Scientist: How does a nanobody grip a site where exposed strand backbone and greasy side chains lie among charged ones? The target is the epsilon subunit of bacterial F0F1 ATP synthase.

Its sequence is: MLLKLKIADKKKLIFEGETDFCELPAQSGIEGVMPKHVNFISNLVKGLIKYKTDGTIKEIEVLSGGFAEVSNDNVNILLDS

The starting nanobody is: QLQLQESGPGLVKPSETLSLTCTVSGGSISSSSYVWGWIRQPPGKGLEWIGHIFGEDFTSYNPSLENRVTISVDTSKNQFSLKLSSVTAADTAVYYCARAEYSGYTAGSFDVRGQGTLVTVSS

Colleague: All structures and outcomes here are computed, with no experiment behind them. Numbering is sequential along each chain, not by an antibody scheme.

In the binder's CDR2, Phe54 and Phe58 rest against target Phe21, while His52 and Ser60 hydrogen-bond to target Glu23. CDR3 pairs its backbone with target Ile30 and Gly32, and framework Trp49 leans on that same isoleucine. Each candidate is made from, and compared with, the best design so far, the baseline.

Scientist: Should p.Thr59Pro with p.Ser103His go into affinity maturation?

Colleague: No, predicted binding suffers. Binder Thr59 in CDR2 has a backbone hydrogen bond to target Lys50, and Ser103 in CDR3 touches target Met34. The candidate has no reliable pose. Proline may distort CDR2, but either mutation could be responsible.

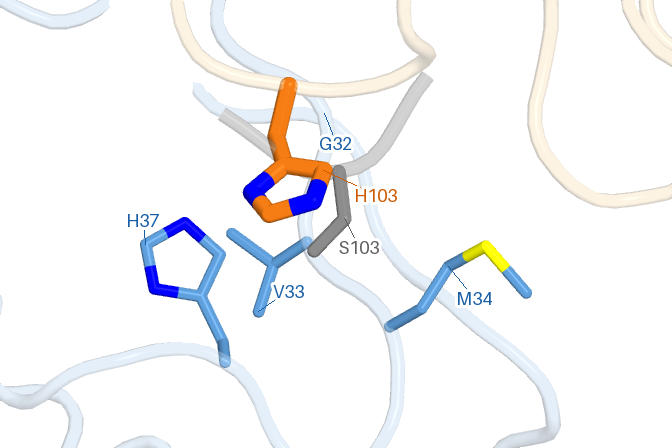
Binder p.Ser103His is overlaid on the baseline pose, with the old side chain gray, the new one orange, and target Gly32, Met34 and His37 blue. Here and below, any dashes link polar atoms that lie close in one sampled model; the description keeps to bonds found in a majority of the models.

Scientist: Does p.Asp57Gln with p.Ser103Tyr disrupt association?

Colleague: Yes, it is predicted to. Binder Asp57 in CDR2 only grazes target Ile57, while Ser103 rests on target Met34. No dependable arrangement emerges afterward. Tyrosine might crowd CDR3, though its effect isn't isolated.

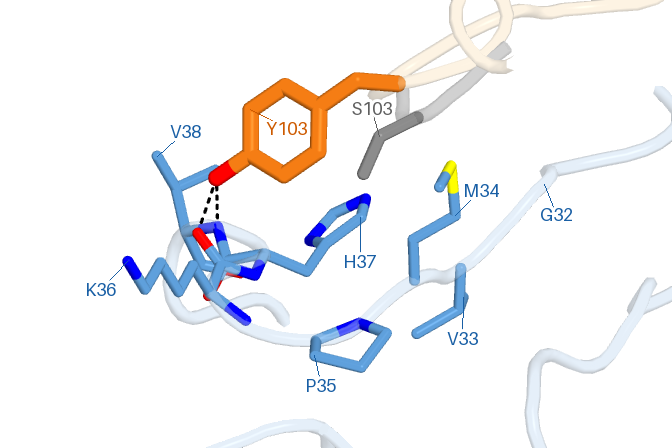
Binder p.Ser103Tyr is shown beside target Gly32 through Val38.

Scientist: What's the verdict on p.Tyr102Phe?

Colleague: Beneficial in the model, and it becomes the baseline. This CDR3 ring gives up its hydrogen bond to target Glu23 but packs against Glu23 and Val33, along with its earlier partners Phe21, Gly32 and Met34. Binder Asp57 also settles against target Ile57, and binder Phe58 reaches target Tyr51. Losing the hydroxyl plausibly lets the ring fit this largely nonpolar patch better.

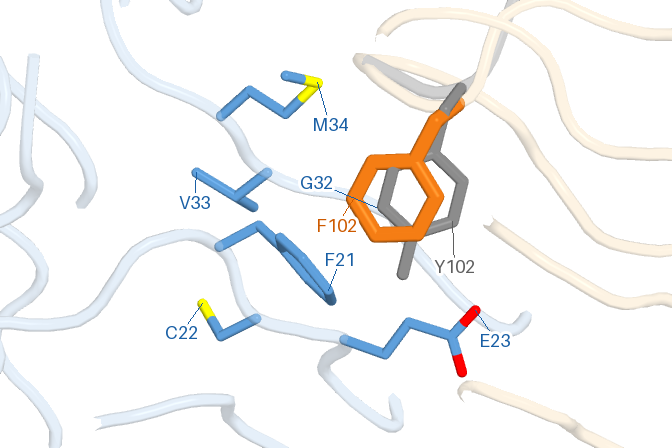
Binder p.Tyr102Phe is shown with target Phe21, Glu23, Gly32, Val33 and Met34.

Scientist: Would p.Ser60Thr help or hurt?

Colleague: Neither, really, by prediction, so the baseline keeps serine. At this CDR2 position, threonine retains the hydrogen bond to target Glu23, packs against it and bonds to target Lys50. However, the contacts just gained by binder Asp57 and Phe58 disappear, perhaps cancelling the benefit.

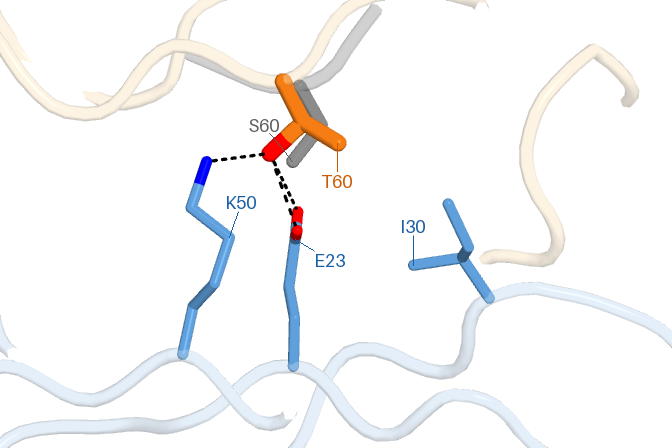
Binder p.Ser60Thr is shown with target Glu23, Ile30 and Lys50.

Scientist: Should p.Ser103Ile go forward?

Colleague: No, it is expected to undermine binding severely. Serine's contact with target Met34 gives way to an uncertain pose. A greasy residue sounds suitable beside methionine, but isoleucine branches close to the backbone and may not fit this loop.

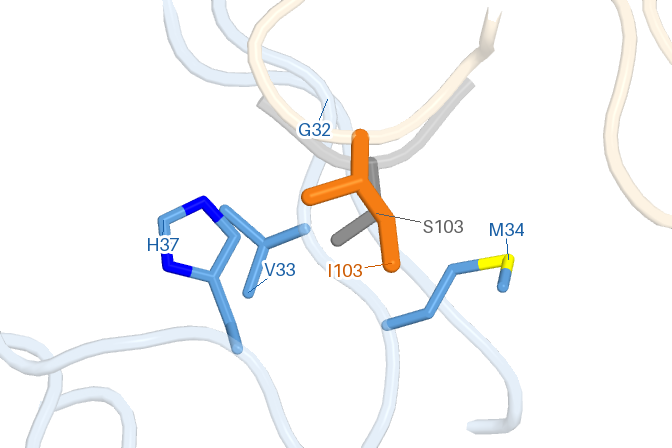
Binder p.Ser103Ile is shown with target Gly32, Val33, Met34 and His37.

Scientist: Does p.Ser103Gln with p.Thr106Val disrupt association?

Colleague: No, predicted association improves, and both enter the baseline. Where serine simply touches target Met34, Gln103 hydrogen-bonds to its backbone and lies against target His37. Further along CDR3, Thr106 only skims target Ser28 through Glu31, whereas Val106 pairs backbone to backbone with target Ile30. Binder Tyr105 also gains packing against target Ser28 and Gly29. Neither mutation can take sole credit.

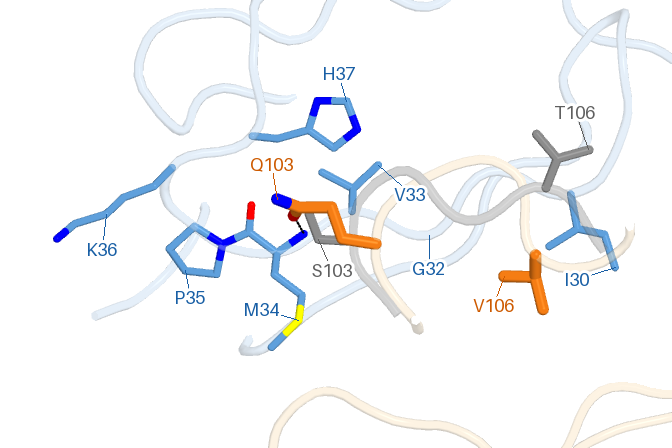
Binder p.Ser103Gln and p.Thr106Val are shown with target Ile30, Gly32, Met34 and His37.

Scientist: Your verdict on p.Phe102Arg with p.Gln103Lys?

Colleague: Strongly detrimental in the prediction, with no trustworthy pose. The binder loses both the ring against target Phe21 and the amide that bonds to target Met34. Adjacent positive charges are probably costly to bury there.

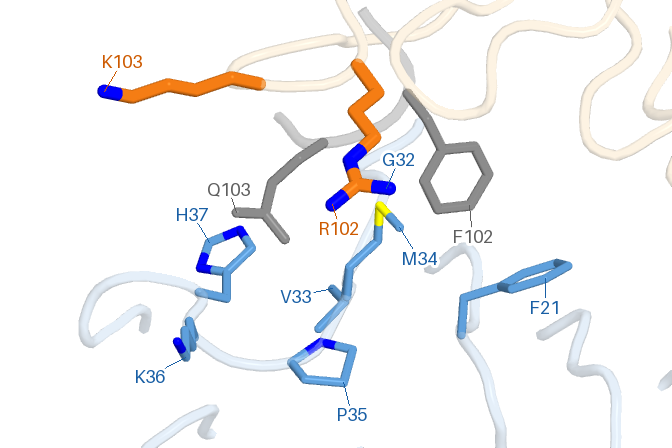
Binder p.Phe102Arg and p.Gln103Lys are overlaid on the baseline pose near target Phe21, Met34 and His37.

Scientist: Would p.Phe58Tyr with p.Gly104Asn help or hurt?

Colleague: Hurt badly, according to the model. Binder Phe58 nestles among target Phe21, Glu23, Lys50, Tyr51, Lys52 and Ile57, while Gly104 in CDR3 pairs with the backbone of target Gly32. The candidate cannot be placed reliably. A buried hydroxyl or a side chain replacing glycine could each be the cause.

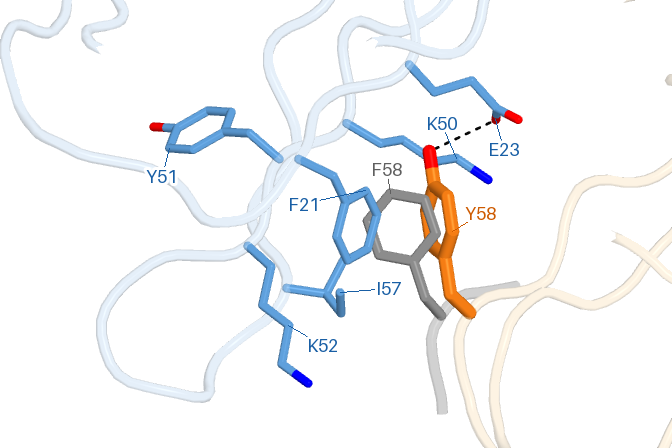
Binder p.Phe58Tyr is shown with target Phe21, Glu23, Lys50, Tyr51, Lys52 and Ile57.

Scientist: Does p.Ser60Thr with p.Tyr105Asn belong in the maturation round?

Colleague: Yes, computed binding improves, and both join the baseline. Binder Thr60 keeps serine's hydrogen bond to target Glu23 and adds packing there. In CDR3, Tyr105 bonds to the backbone of target Ser28 and covers Ser28 and Gly29, yet Asn105 hardly meets that stretch. Threonine's earlier neutrality hints that asparagine or the combination matters, but the contacts don't explain the gain.

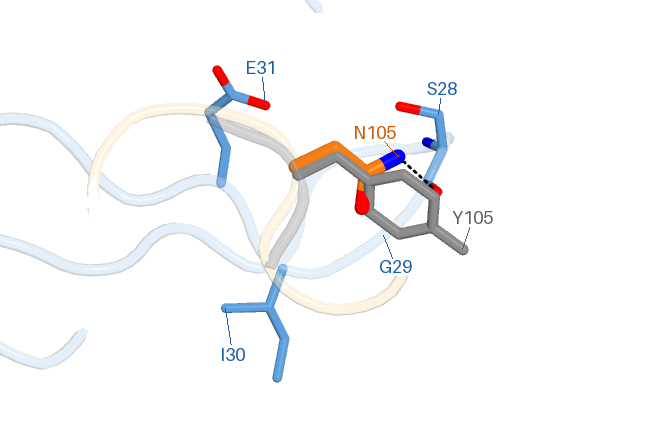
Binder p.Tyr105Asn is shown beside target Ser28 through Glu31.

Scientist: Does p.Phe58Glu with p.Gly104Gln disrupt association?

Colleague: Yes, severely in the model, leaving no credible pose. Glutamate replaces the binder's broadly packed ring with a negative charge near target Glu23, and glutamine may disturb the backbone pairing with target Gly32. Their effects can't be separated.

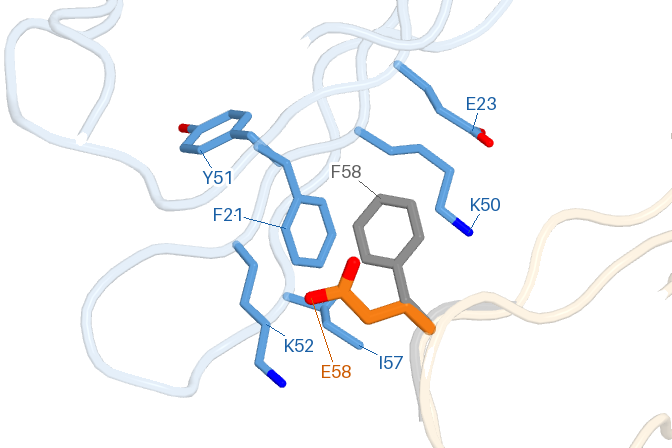
Binder p.Phe58Glu is overlaid on the baseline pose near target Phe21, Glu23, Lys50 and Ile57.

Scientist: What's the verdict on p.Asp57Ile with p.Gly104Asn?

Colleague: Predicted to be very detrimental. In this baseline, binder Asp57 forms a salt bridge with target Lys52 and touches target Ile57. The candidate removes that charge and again replaces the glycine facing target Gly32. Its placement is too uncertain to show which matters more.

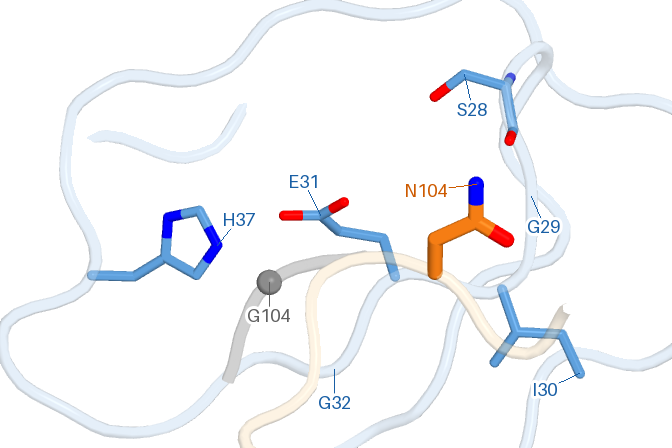
Binder p.Gly104Asn is overlaid on the baseline pose near target Ser28 through Gly32 and His37.

Scientist: Would p.Gly104Arg alone help or hurt?

Colleague: Hurt, by prediction. The backbone hydrogen bond to target Gly32 disappears, and arginine merely brushes target Ile30 and Gly32. Binder Thr60 also loses its packing against target Glu23. This suggests that glycine's small size or flexibility lets the backbones meet.

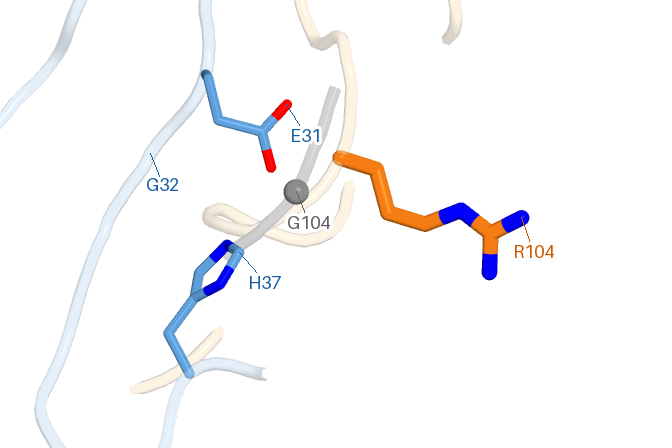
Binder p.Gly104Arg is shown with target Glu31, Gly32 and His37.

Scientist: Should p.Phe102Tyr with p.Asn105Phe go forward?

Colleague: No, expected binding falls sharply. Binder Phe102 covers target Phe21, Cys22, Glu23, Gly32 and Met34, while binder Asn105 makes little contact, and the candidate has no convincing pose. Restoring the hydroxyl reverses an earlier gain, but the added ring may contribute too.

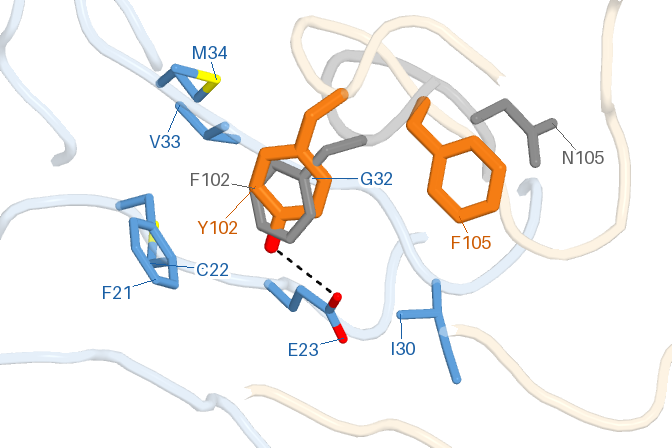
Binder p.Phe102Tyr and p.Asn105Phe are shown with target Phe21, Glu23, Ile30 and Met34.

Scientist: Does p.Thr60Leu with p.Gln103His disrupt association?

Colleague: Yes, the model indicates major disruption and an unresolved pose. Leucine lacks the hydroxyl that binder Thr60 offers target Glu23, and histidine may not reproduce glutamine's reach to the backbone of target Met34. Either loss could matter.

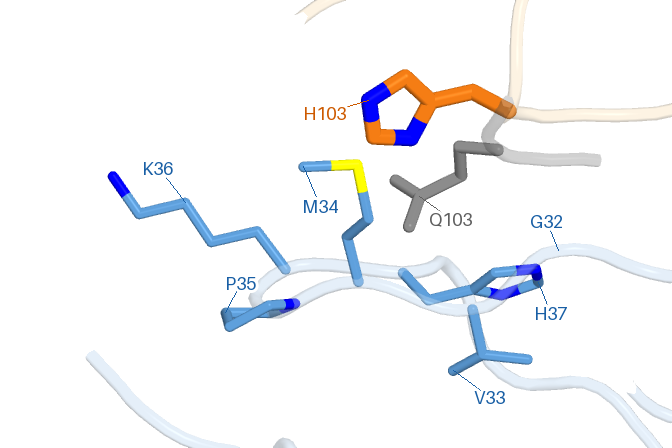
Binder p.Gln103His is overlaid on the baseline pose beside target Gly32 through His37.

Scientist: Your verdict on p.Asn105Glu?

Colleague: Highly detrimental to predicted binding. Asparagine only skims target Ser28 through Glu31, yet glutamate leaves the binder without a reliable placement. Repulsion from target Glu31 is a reasonable guess, since charges can act without close contact.

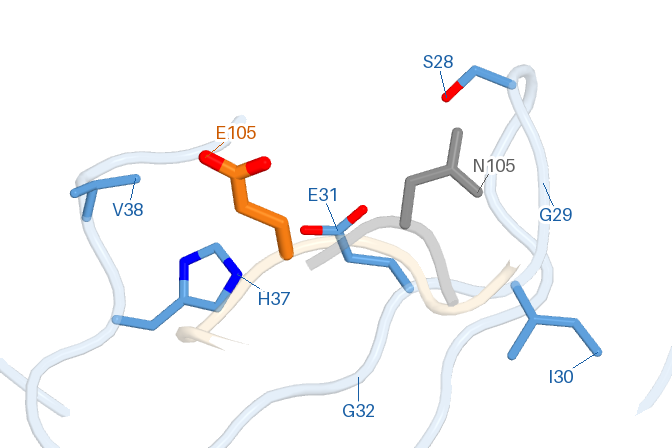
Binder p.Asn105Glu is overlaid on the baseline pose near target Ser28 through Gly32, His37 and Val38.

Scientist: Would p.Asn105Phe by itself help or hurt?

Colleague: It is predicted to hurt, even though the ring rests on target Gly29, which asparagine scarcely reaches. The contacts don't account for that, but it agrees with the earlier improvement when tyrosine leaves this position.

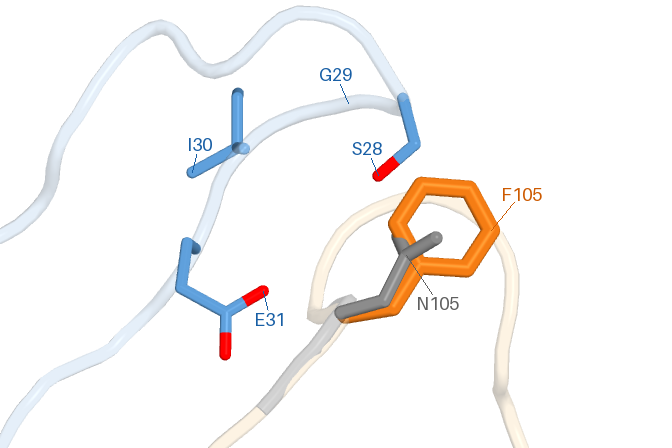
Binder p.Asn105Phe is shown beside target Ser28 through Glu31.

Scientist: Should p.Asp57Ser with p.Thr59Ser enter the maturation round?

Colleague: No, modelled binding is far poorer. The salt bridge to target Lys52 and the backbone hydrogen bond to target Lys50 vanish, and neither serine holds a consistent contact. The binder shifts, and its Thr60 stops packing against target Glu23. Together, the original residues seem to hold CDR2 in place.

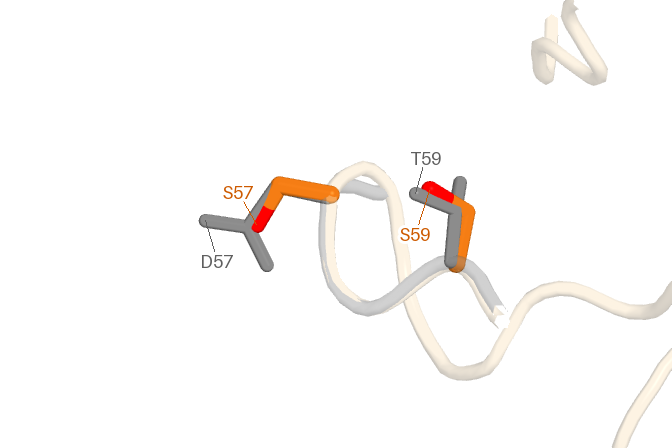
Binder p.Asp57Ser and p.Thr59Ser are shown with the old binder overlaid on the new pose and no target residue close enough to draw.

Scientist: Does p.Gln103Gly disrupt association?

Colleague: Yes, predicted association weakens. Glycine forfeits the hydrogen bond to target Met34 and the packing against Met34 and His37, leaving only a glancing touch on target Gly32. That supports a contribution from the glutamine side chain itself.

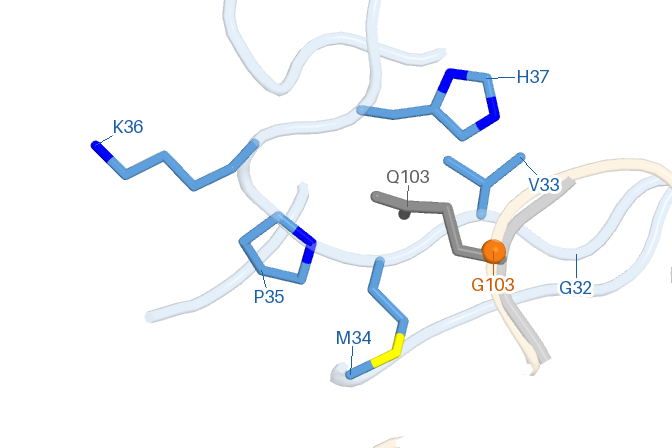
Binder p.Gln103Gly is shown beside target Gly32 through His37.

Scientist: Which design comes out best overall?

Colleague: The one carrying p.Ser60Thr, p.Tyr102Phe, p.Ser103Gln, p.Tyr105Asn and p.Thr106Val. Its interface is confidently modelled, and its predicted binding is far better than the starting nanobody's.

Its sequence is: QLQLQESGPGLVKPSETLSLTCTVSGGSISSSSYVWGWIRQPPGKGLEWIGHIFGEDFTTYNPSLENRVTISVDTSKNQFSLKLSSVTAADTAVYYCARAEFQGNVAGSFDVRGQGTLVTVSS

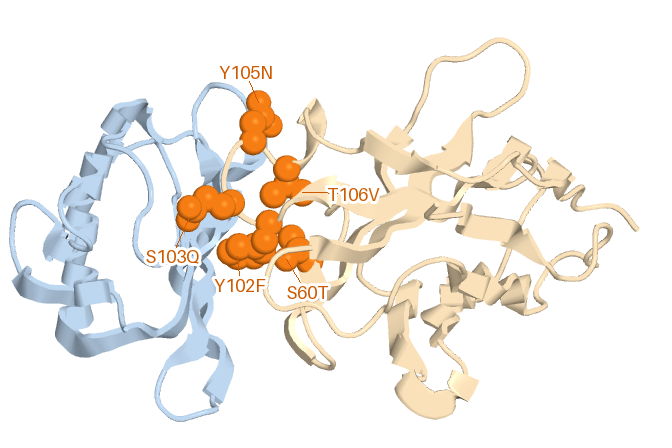
The whole final complex is shown with the target pale blue, the binder pale orange, and side chains that differ from the start as orange spheres.

Scientist: So what does this target want from a binder?

Colleague: The predictions favor phenylalanines at binder positions 54, 58 and 102, spread over the patch around target Phe21 and Met34, with binder Trp49 on target Ile30. Polar partners surround them. Binder His52 and a small hydroxyl residue at 60 meet target Glu23, binder Asp57 pairs with target Lys52, and binder Thr59 makes a backbone hydrogen bond to target Lys50. The case for Trp49, His52 and Phe54 rests on contacts alone, since no candidate varies them.

In CDR3, they favor Gly104 and Val106 pairing with the backbone of target Gly32 and Ile30, glutamine at 103 reaching target Met34 and His37, and a small, neutral asparagine at 105.

They disfavor replacing binder Gly104, adding a hydroxyl to the ring at 102, using isoleucine or glycine at 103, and putting glutamate or phenylalanine at 105. Charges in place of the rings at 58 and 102 also look risky, although that evidence comes only from paired mutations. An extra contact is not enough here to predict better binding.